Researcher: The target is an HK97 gp10 family phage protein from Streptomyces: MSAAATRRARRRAAATVLRTRRAENRAHRDAATRVKVSDFLAGLGMEEQDINRFGSWAGKYIVSEYRAANYGHEPRKTRKRTKPVKGYPEGRWIKVNIYRATDPALIAGARKYKRTAEYVPAA

The starting binder is an antibody Fv, numbered sequentially along each chain: VH: QVQLVQSGAEVKKPGASVKVSCKASGYTFTNHQIHWVRQAPGQGLEWMGLINIKFRFSKYNEKFRGKATMTSDTSASTAYMELSSLRSDDTAVYYCARQAKMKNPLDYWGQGTTVTVSS VL: DIVMTQSPSTLSASVGDRVTITCKASQDISNYLAWYQQKPGKAPKLLISDVSKLQSGVPSRFSGSGSGTEFTLTISSLQPDDFATYFCQQLSGSSLTFGQGTKLEIK

Folding the sequences together gives this model.
Amino acid sequence: MSAAATRRARRRAAATVLRTRRAENRAHRDAATRVKVSDFLAGLGMEEQDINRFGSWAGKYIVSEYRAANYGHEPRKTRKRTKPVKGYPEGRWIKVNIYRATDPALIAGARKYKRTAEYVPAA
Amino acid sequence: QVQLVQSGAEVKKPGASVKVSCKASGYTFTNHQIHWVRQAPGQGLEWMGLINIKFRFSKYNEKFRGKATMTSDTSASTAYMELSSLRSDDTAVYYCARQAKMKNPLDYWGQGTTVTVSS
Amino acid sequence: DIVMTQSPSTLSASVGDRVTITCKASQDISNYLAWYQQKPGKAPKLLISDVSKLQSGVPSRFSGSGSGTEFTLTISSLQPDDFATYFCQQLSGSSLTFGQGTKLEIK
């Protein structure tokens, strides 16, 4: 193997490491910016009691928009503890959807629900 | 300690555009919406719209849709408002202001930017 | 849009006077109302949120009351620092409209 060929191979390997490192940094930033519907509604400035009352319906509108934009695929999920219920005095773990903060489904879904539409721009 | 510092006064001719900046400090920039409010000489306050920085959307008073464009640069903790196709009746002081929470009032205001439109 | 109408437009008063400024909404805004003070050449300053909640650093001579469609700002004993223009703002609708303002002048 010639000296020139060795130098070219090292440059390609270094470029691959840099691309991989940049991709990992992007993935880390993206994961750090994912939000539950409740986080999104709080970030719109909704009071906690309204989030508790209307969040489930807001979530239904948001996931419907997500599925429509993503070939019917489901969003990623995370777990959340519920308030105390019968049989579960410390609450129950449930799975809830999470979205990138920039996911268009958040605004599109909130626009379609009467209780959240005023917090986002009209279509 | 919360502070909003706006760009300096502008003098423009009709048909031009202007971009006003609003640099925030003393709080987490992405946690609060920024509103824009104008005040024509001798007149009251007129709400123009807002930008939600965390979720990257703007909401406009219908009067200013297509006229004003509200953007932000999170790396600079700065909000911007651009006005296009300026007319003499766009002469006003333009304020940015921070919102505590939705349905909550504007708790901190910039010093204002005077935009004068004259031929 | 929800129209906010202040009265009076101008009020002349002396130091020590009790003054009342009213603000009427064109529809029910619940308690989503704020009051601001603005001095010449300065930005507005938030005085009261949620109809009656004084902001930190605002003197106790300022008070707010009302609900639904009619609201008042009261200054119990005017001080020289209180001569300014006062604005109400509704935070209930999709546009966040202000009243036209009340200029409080020294008599």

How does it sit?

Modeller: All structures and binding changes here are computed, not measured in the lab. In heavy-chain CDR-H2, F55 rests against target V35, F40, G43 and A101, and F57 against target L44, I107, V120 and P121. Heavy-chain N52 and K59 hydrogen-bond to the target backbone at G43 and E118, respectively. In CDR-H3, M102 meets target G45, and K103 forms a salt bridge with target E118.

Researcher: Would it bind better or worse after heavy-chain K to R at position 54 and F to H at 57?

Modeller: Far worse, by prediction. K54 only grazes target A101, but F57 covers a hydrophobic patch that probably suits polar histidine poorly. The variant cannot be placed reliably, so its contacts are unknown. The starting design stays.

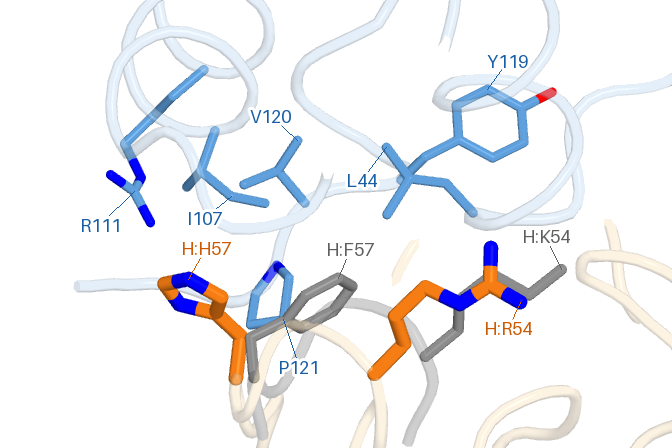
Heavy-chain F to H at 57 and K to R at 54, with old side chains gray, new ones orange, and target residues including L44, I107 and P121 blue. The close-ups each come from a single predicted structure, whose polar contacts are dashed; the text counts only contacts that most of the models share.

Researcher: Describe the change in predicted affinity from heavy-chain R to D at position 56 and N to R at 104.

Modeller: Predicted affinity rises, making this the best design so far. Position 56 trades target T102 for glancing contact with R26 and R29. Where N104 has no steady partner, R104 forms a salt bridge with target E47. The binder shifts, and heavy-chain K101 also meets E47. Both new charges plausibly suit their neighbours, so neither substitution gets sole credit.

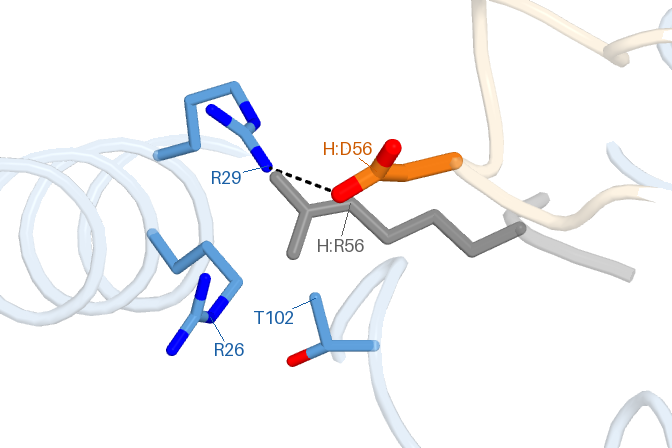
Heavy-chain R to D at 56, with target R26, R29 and T102.

Researcher: Is a variant adding heavy-chain K to R at position 54 and D to N at 56 predicted to bind more strongly?

Modeller: Yes, it is predicted to, and both carry forward. Position 54 now brushes target V35 and D39 instead of G43, while 56 leaves the target arginines and has no steady partner. Such faint contacts don't explain the gain.

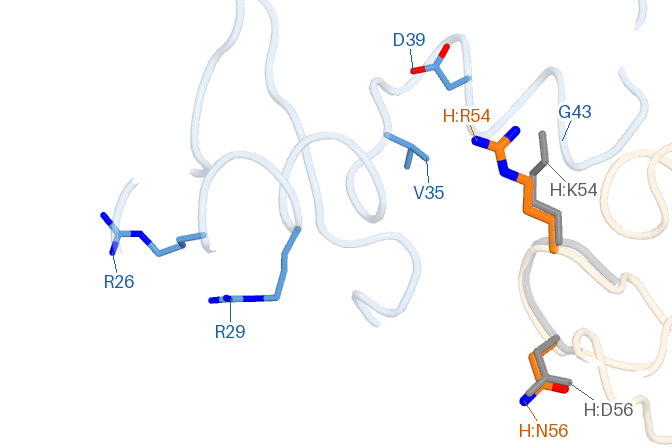
Heavy-chain K to R at 54 and D to N at 56, with target R26, R29, V35 and D39.

Researcher: Would binding be better or worse after heavy-chain R to K at position 54 and S to Y at 58?

Modeller: Much worse, the prediction says, so neither is kept. Position 54 loses its light touch on target V35 and D39, and tyrosine, like serine, only skims target P121. Heavy-chain K59 loses target V120, and heavy-chain K101 loses target G45 and E47. The bulkier ring may unsettle the loops.

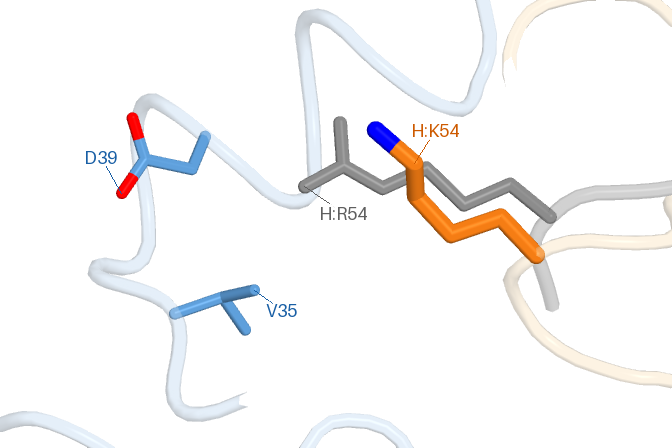
Heavy-chain R to K at 54, with target V35 and D39.

Researcher: How does predicted affinity change with heavy-chain F to L at position 55 and R to L at 104?

Modeller: It falls sharply, and the pair is dropped. No dependable placement emerges. Leucine presumably covers less of the surface around target F40 and G43 than F55 does, and it cannot replace R104's salt bridge to target E47.

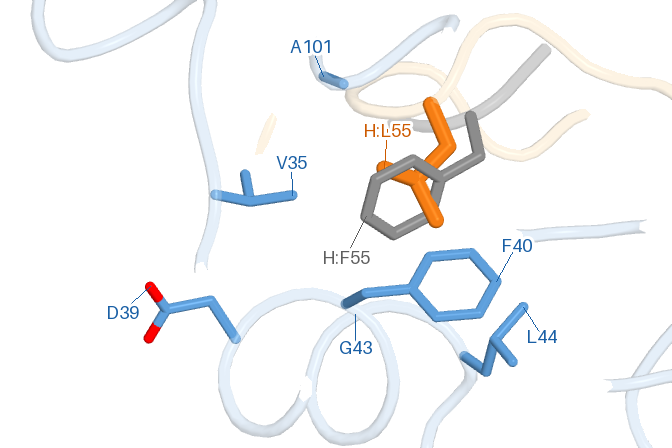
Heavy-chain F to L at 55, with target V35, F40, G43 and A101.

Researcher: Is stronger binding predicted with heavy-chain F to L at position 57 and K to P at 103?

Modeller: No, far weaker binding is predicted, so neither stays. The arrangement is uncertain, but leucine may underfill the patch around target L44 and I107. Proline removes the charge that pairs with target E118 and could distort CDR-H3.

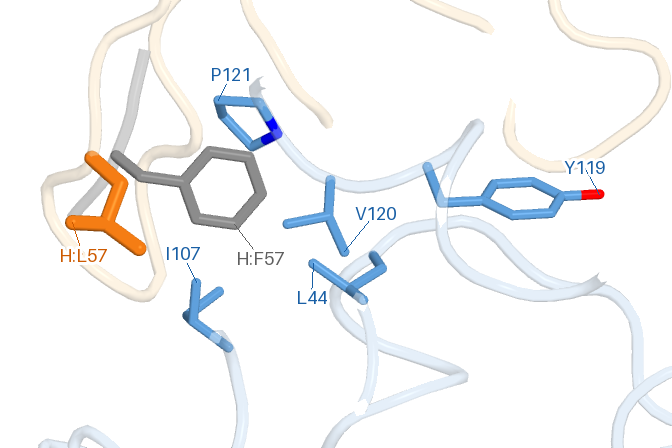
Heavy-chain F to L at 57, with target L44, I107, V120 and P121.

Researcher: Better or worse after heavy-chain N to M at position 52 and F to L at 55?

Modeller: Far worse, as modelled, and both are discarded. The new contacts are unresolved. Methionine lacks the amide that hydrogen-bonds to the target's G43 backbone, and leucine lacks the ring lying against target F40. Either loss could matter.

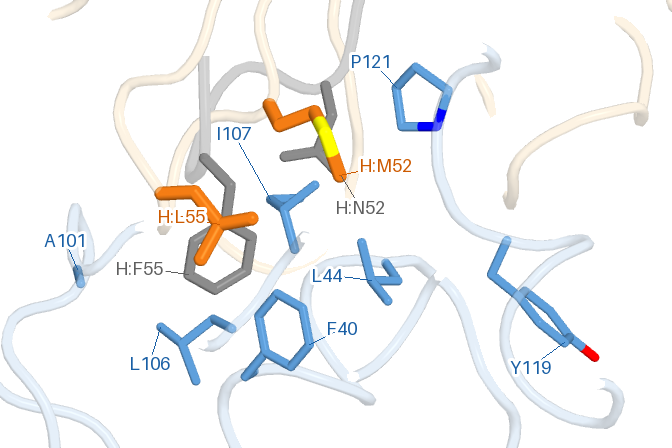
Heavy-chain F to L at 55 and N to M at 52, with target F40, L44 and A101.

Researcher: Describe the predicted effect of heavy-chain H to Y at position 32 and R to K at 54.

Modeller: Predicted affinity rises, giving a new best design so far. Neither residue at 32, in CDR-H1, steadily touches the target. Position 54 grazes target G43 instead of V35 and D39, and heavy-chain F55 loses target A101. The contacts leave this gain unexplained. The same substitution at 54 also accompanies a large loss, which suggests its partner matters more.

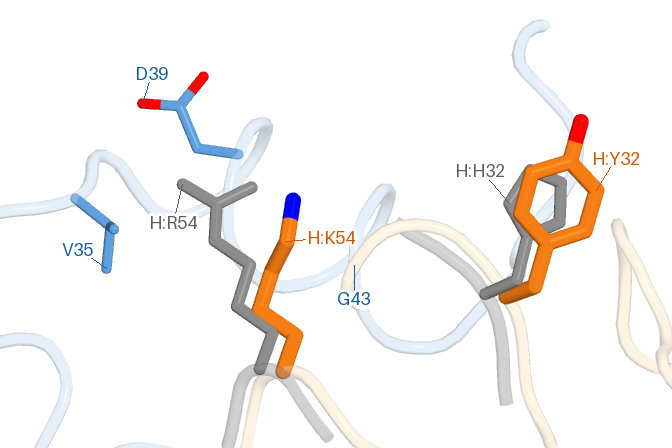
Heavy-chain R to K at 54 and H to Y at 32, with target V35, D39 and G43.

Researcher: Is the variant with heavy-chain M to P at position 102 and light-chain S to L at 95 predicted to bind more strongly?

Modeller: No, it is expected to bind far more weakly and is set aside. M102 contacts target G45 and Y119, with a backbone hydrogen bond to G45. Proline, which has no backbone NH, still touches G45 but loses the bond and Y119. Light-chain 95 has no steady contact either way. The binder shifts: heavy-chain F55 gains target V35 and A101, and light-chain Y32 hydrogen-bonds to target E47. However, heavy-chain F57 and K59 lose target V120, and K59 loses its bond to target E118. The losses seem to dominate.

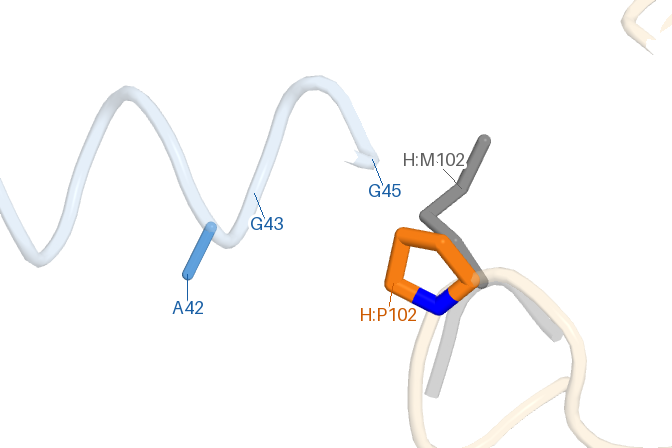
Heavy-chain M to P at 102, with target A42, G43 and G45, and the old binder laid onto the new pose.

Researcher: Would it bind better or worse after heavy-chain F to A at position 55 and F to K at 57?

Modeller: Far worse, by prediction, so both rings stay. The variant has no trustworthy placement. Alanine would probably leave target F40 uncovered, while lysine would bring charge to the hydrophobic patch around target I107.

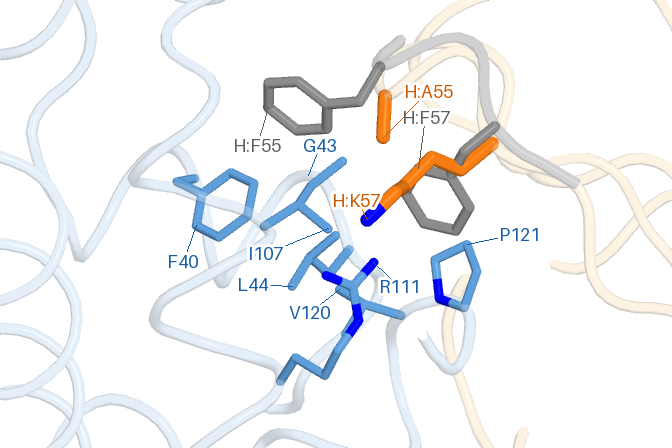
Heavy-chain F to K at 57 and F to A at 55, laid onto the earlier pose, with target F40, L44 and I107.

Researcher: What happens to predicted affinity with heavy-chain F to K at position 57 and M to I at 102?

Modeller: It drops steeply, and neither is retained. Again the contacts cannot be assigned. Lysine likely mismatches F57's nonpolar site, and branched isoleucine may fit against target G45 and Y119 less easily than flexible methionine.

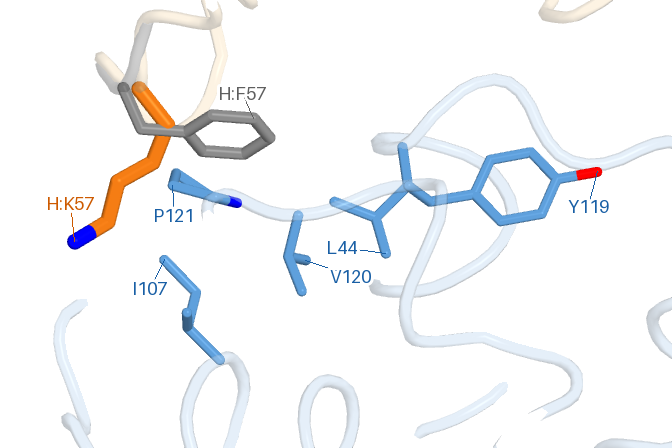
Heavy-chain F to K at 57, laid onto the earlier pose, with target L44, I107, V120 and P121.

Researcher: Is tighter binding predicted with heavy-chain F to Y at position 55 and F to M at 57?

Modeller: No, computed binding is much weaker, so the best design so far stands. Y55 keeps target F40 and G43, adding L44 and a hydrogen bond to F40's backbone. M57 keeps target I107 and P121 but loses L44 and V120, and heavy-chain K59 also loses V120. An extra hydrogen bond apparently cannot offset the poorer fit.

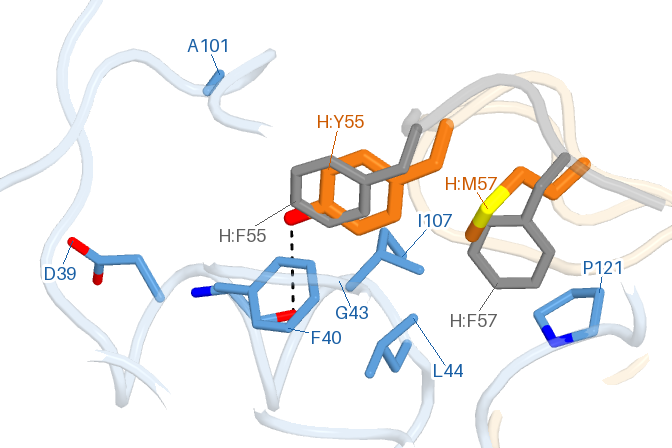
Heavy-chain F to M at 57 and F to Y at 55, with target F40, L44, I107 and P121.

Researcher: Better or worse after heavy-chain K to P at position 101 and R to N at 104?

Modeller: Much worse in the prediction, and neither carries forward. Position 101 trades target G45 and E47 for G43, and 104 loses its salt bridge to E47. Heavy-chain F55 gains target A101 and heavy-chain K103 gains target Y119, but heavy-chain F57 loses target V120, and M102's backbone bond to target G45 disappears. Lost charge and a stiffer loop may both contribute.

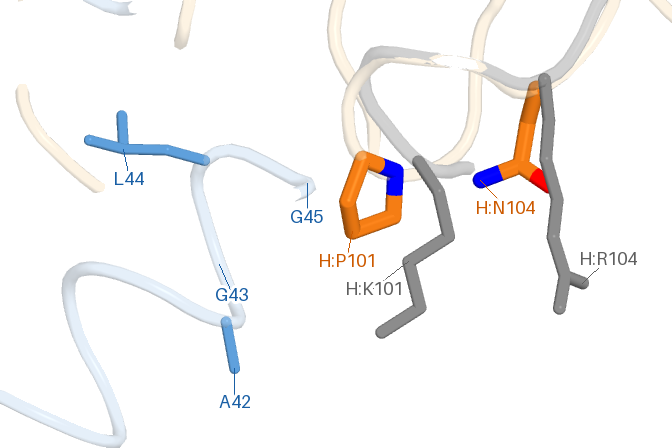
Heavy-chain K to P at 101 and R to N at 104, with target G43 and G45, and the old binder laid onto the new pose.

Researcher: Describe the change in predicted affinity from heavy-chain F to A at position 55 and R to T at 104.

Modeller: It falls a long way, so this pair is dropped. The trial yields no reliable complex, but the likely costs are the ring against target F40 and G43 and the salt bridge to target E47.

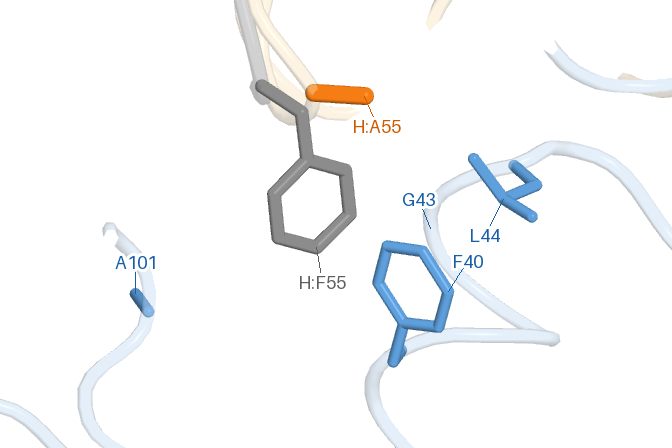
Heavy-chain F to A at 55, laid onto the earlier pose, with target F40, G43, L44 and A101.

Researcher: Which design is best overall?

Modeller: The one with heavy-chain H to Y at 32, R to N at 56 and N to R at 104, predicted to bind far better than the start: VH: QVQLVQSGAEVKKPGASVKVSCKASGYTFTNYQIHWVRQAPGQGLEWMGLINIKFNFSKYNEKFRGKATMTSDTSASTAYMELSSLRSDDTAVYYCARQAKMKRPLDYWGQGTTVTVSS VL: DIVMTQSPSTLSASVGDRVTITCKASQDISNYLAWYQQKPGKAPKLLISDVSKLQSGVPSRFSGSGSGTEFTLTISSLQPDDFATYFCQQLSGSSLTFGQGTKLEIK

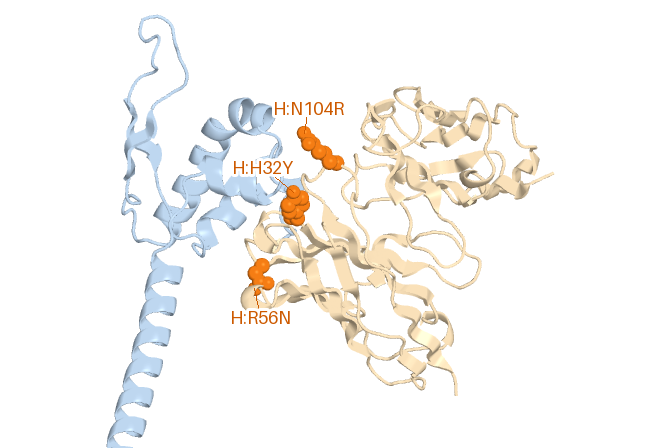
The final complex, with the target pale blue, the binder pale orange and side chains that differ from the start as orange spheres.

Researcher: What does this target want from a binder?

Modeller: The predictions favor phenylalanines at heavy-chain 55 and 57, the first against target F40 and G43, the second against target L44, I107, V120 and P121. They favor hydrogen bonds to the target backbone from heavy-chain N52, K59 and the main chain of M102, plus a positive CDR-H3, with K101 and R104 at target E47 and K103 at target E118. They disfavor smaller or more polar replacements for the rings, proline at heavy-chain 101 to 103, an uncharged 104, and possibly bulk at 58. Because the substitutions come in pairs, each single-position preference remains an inference.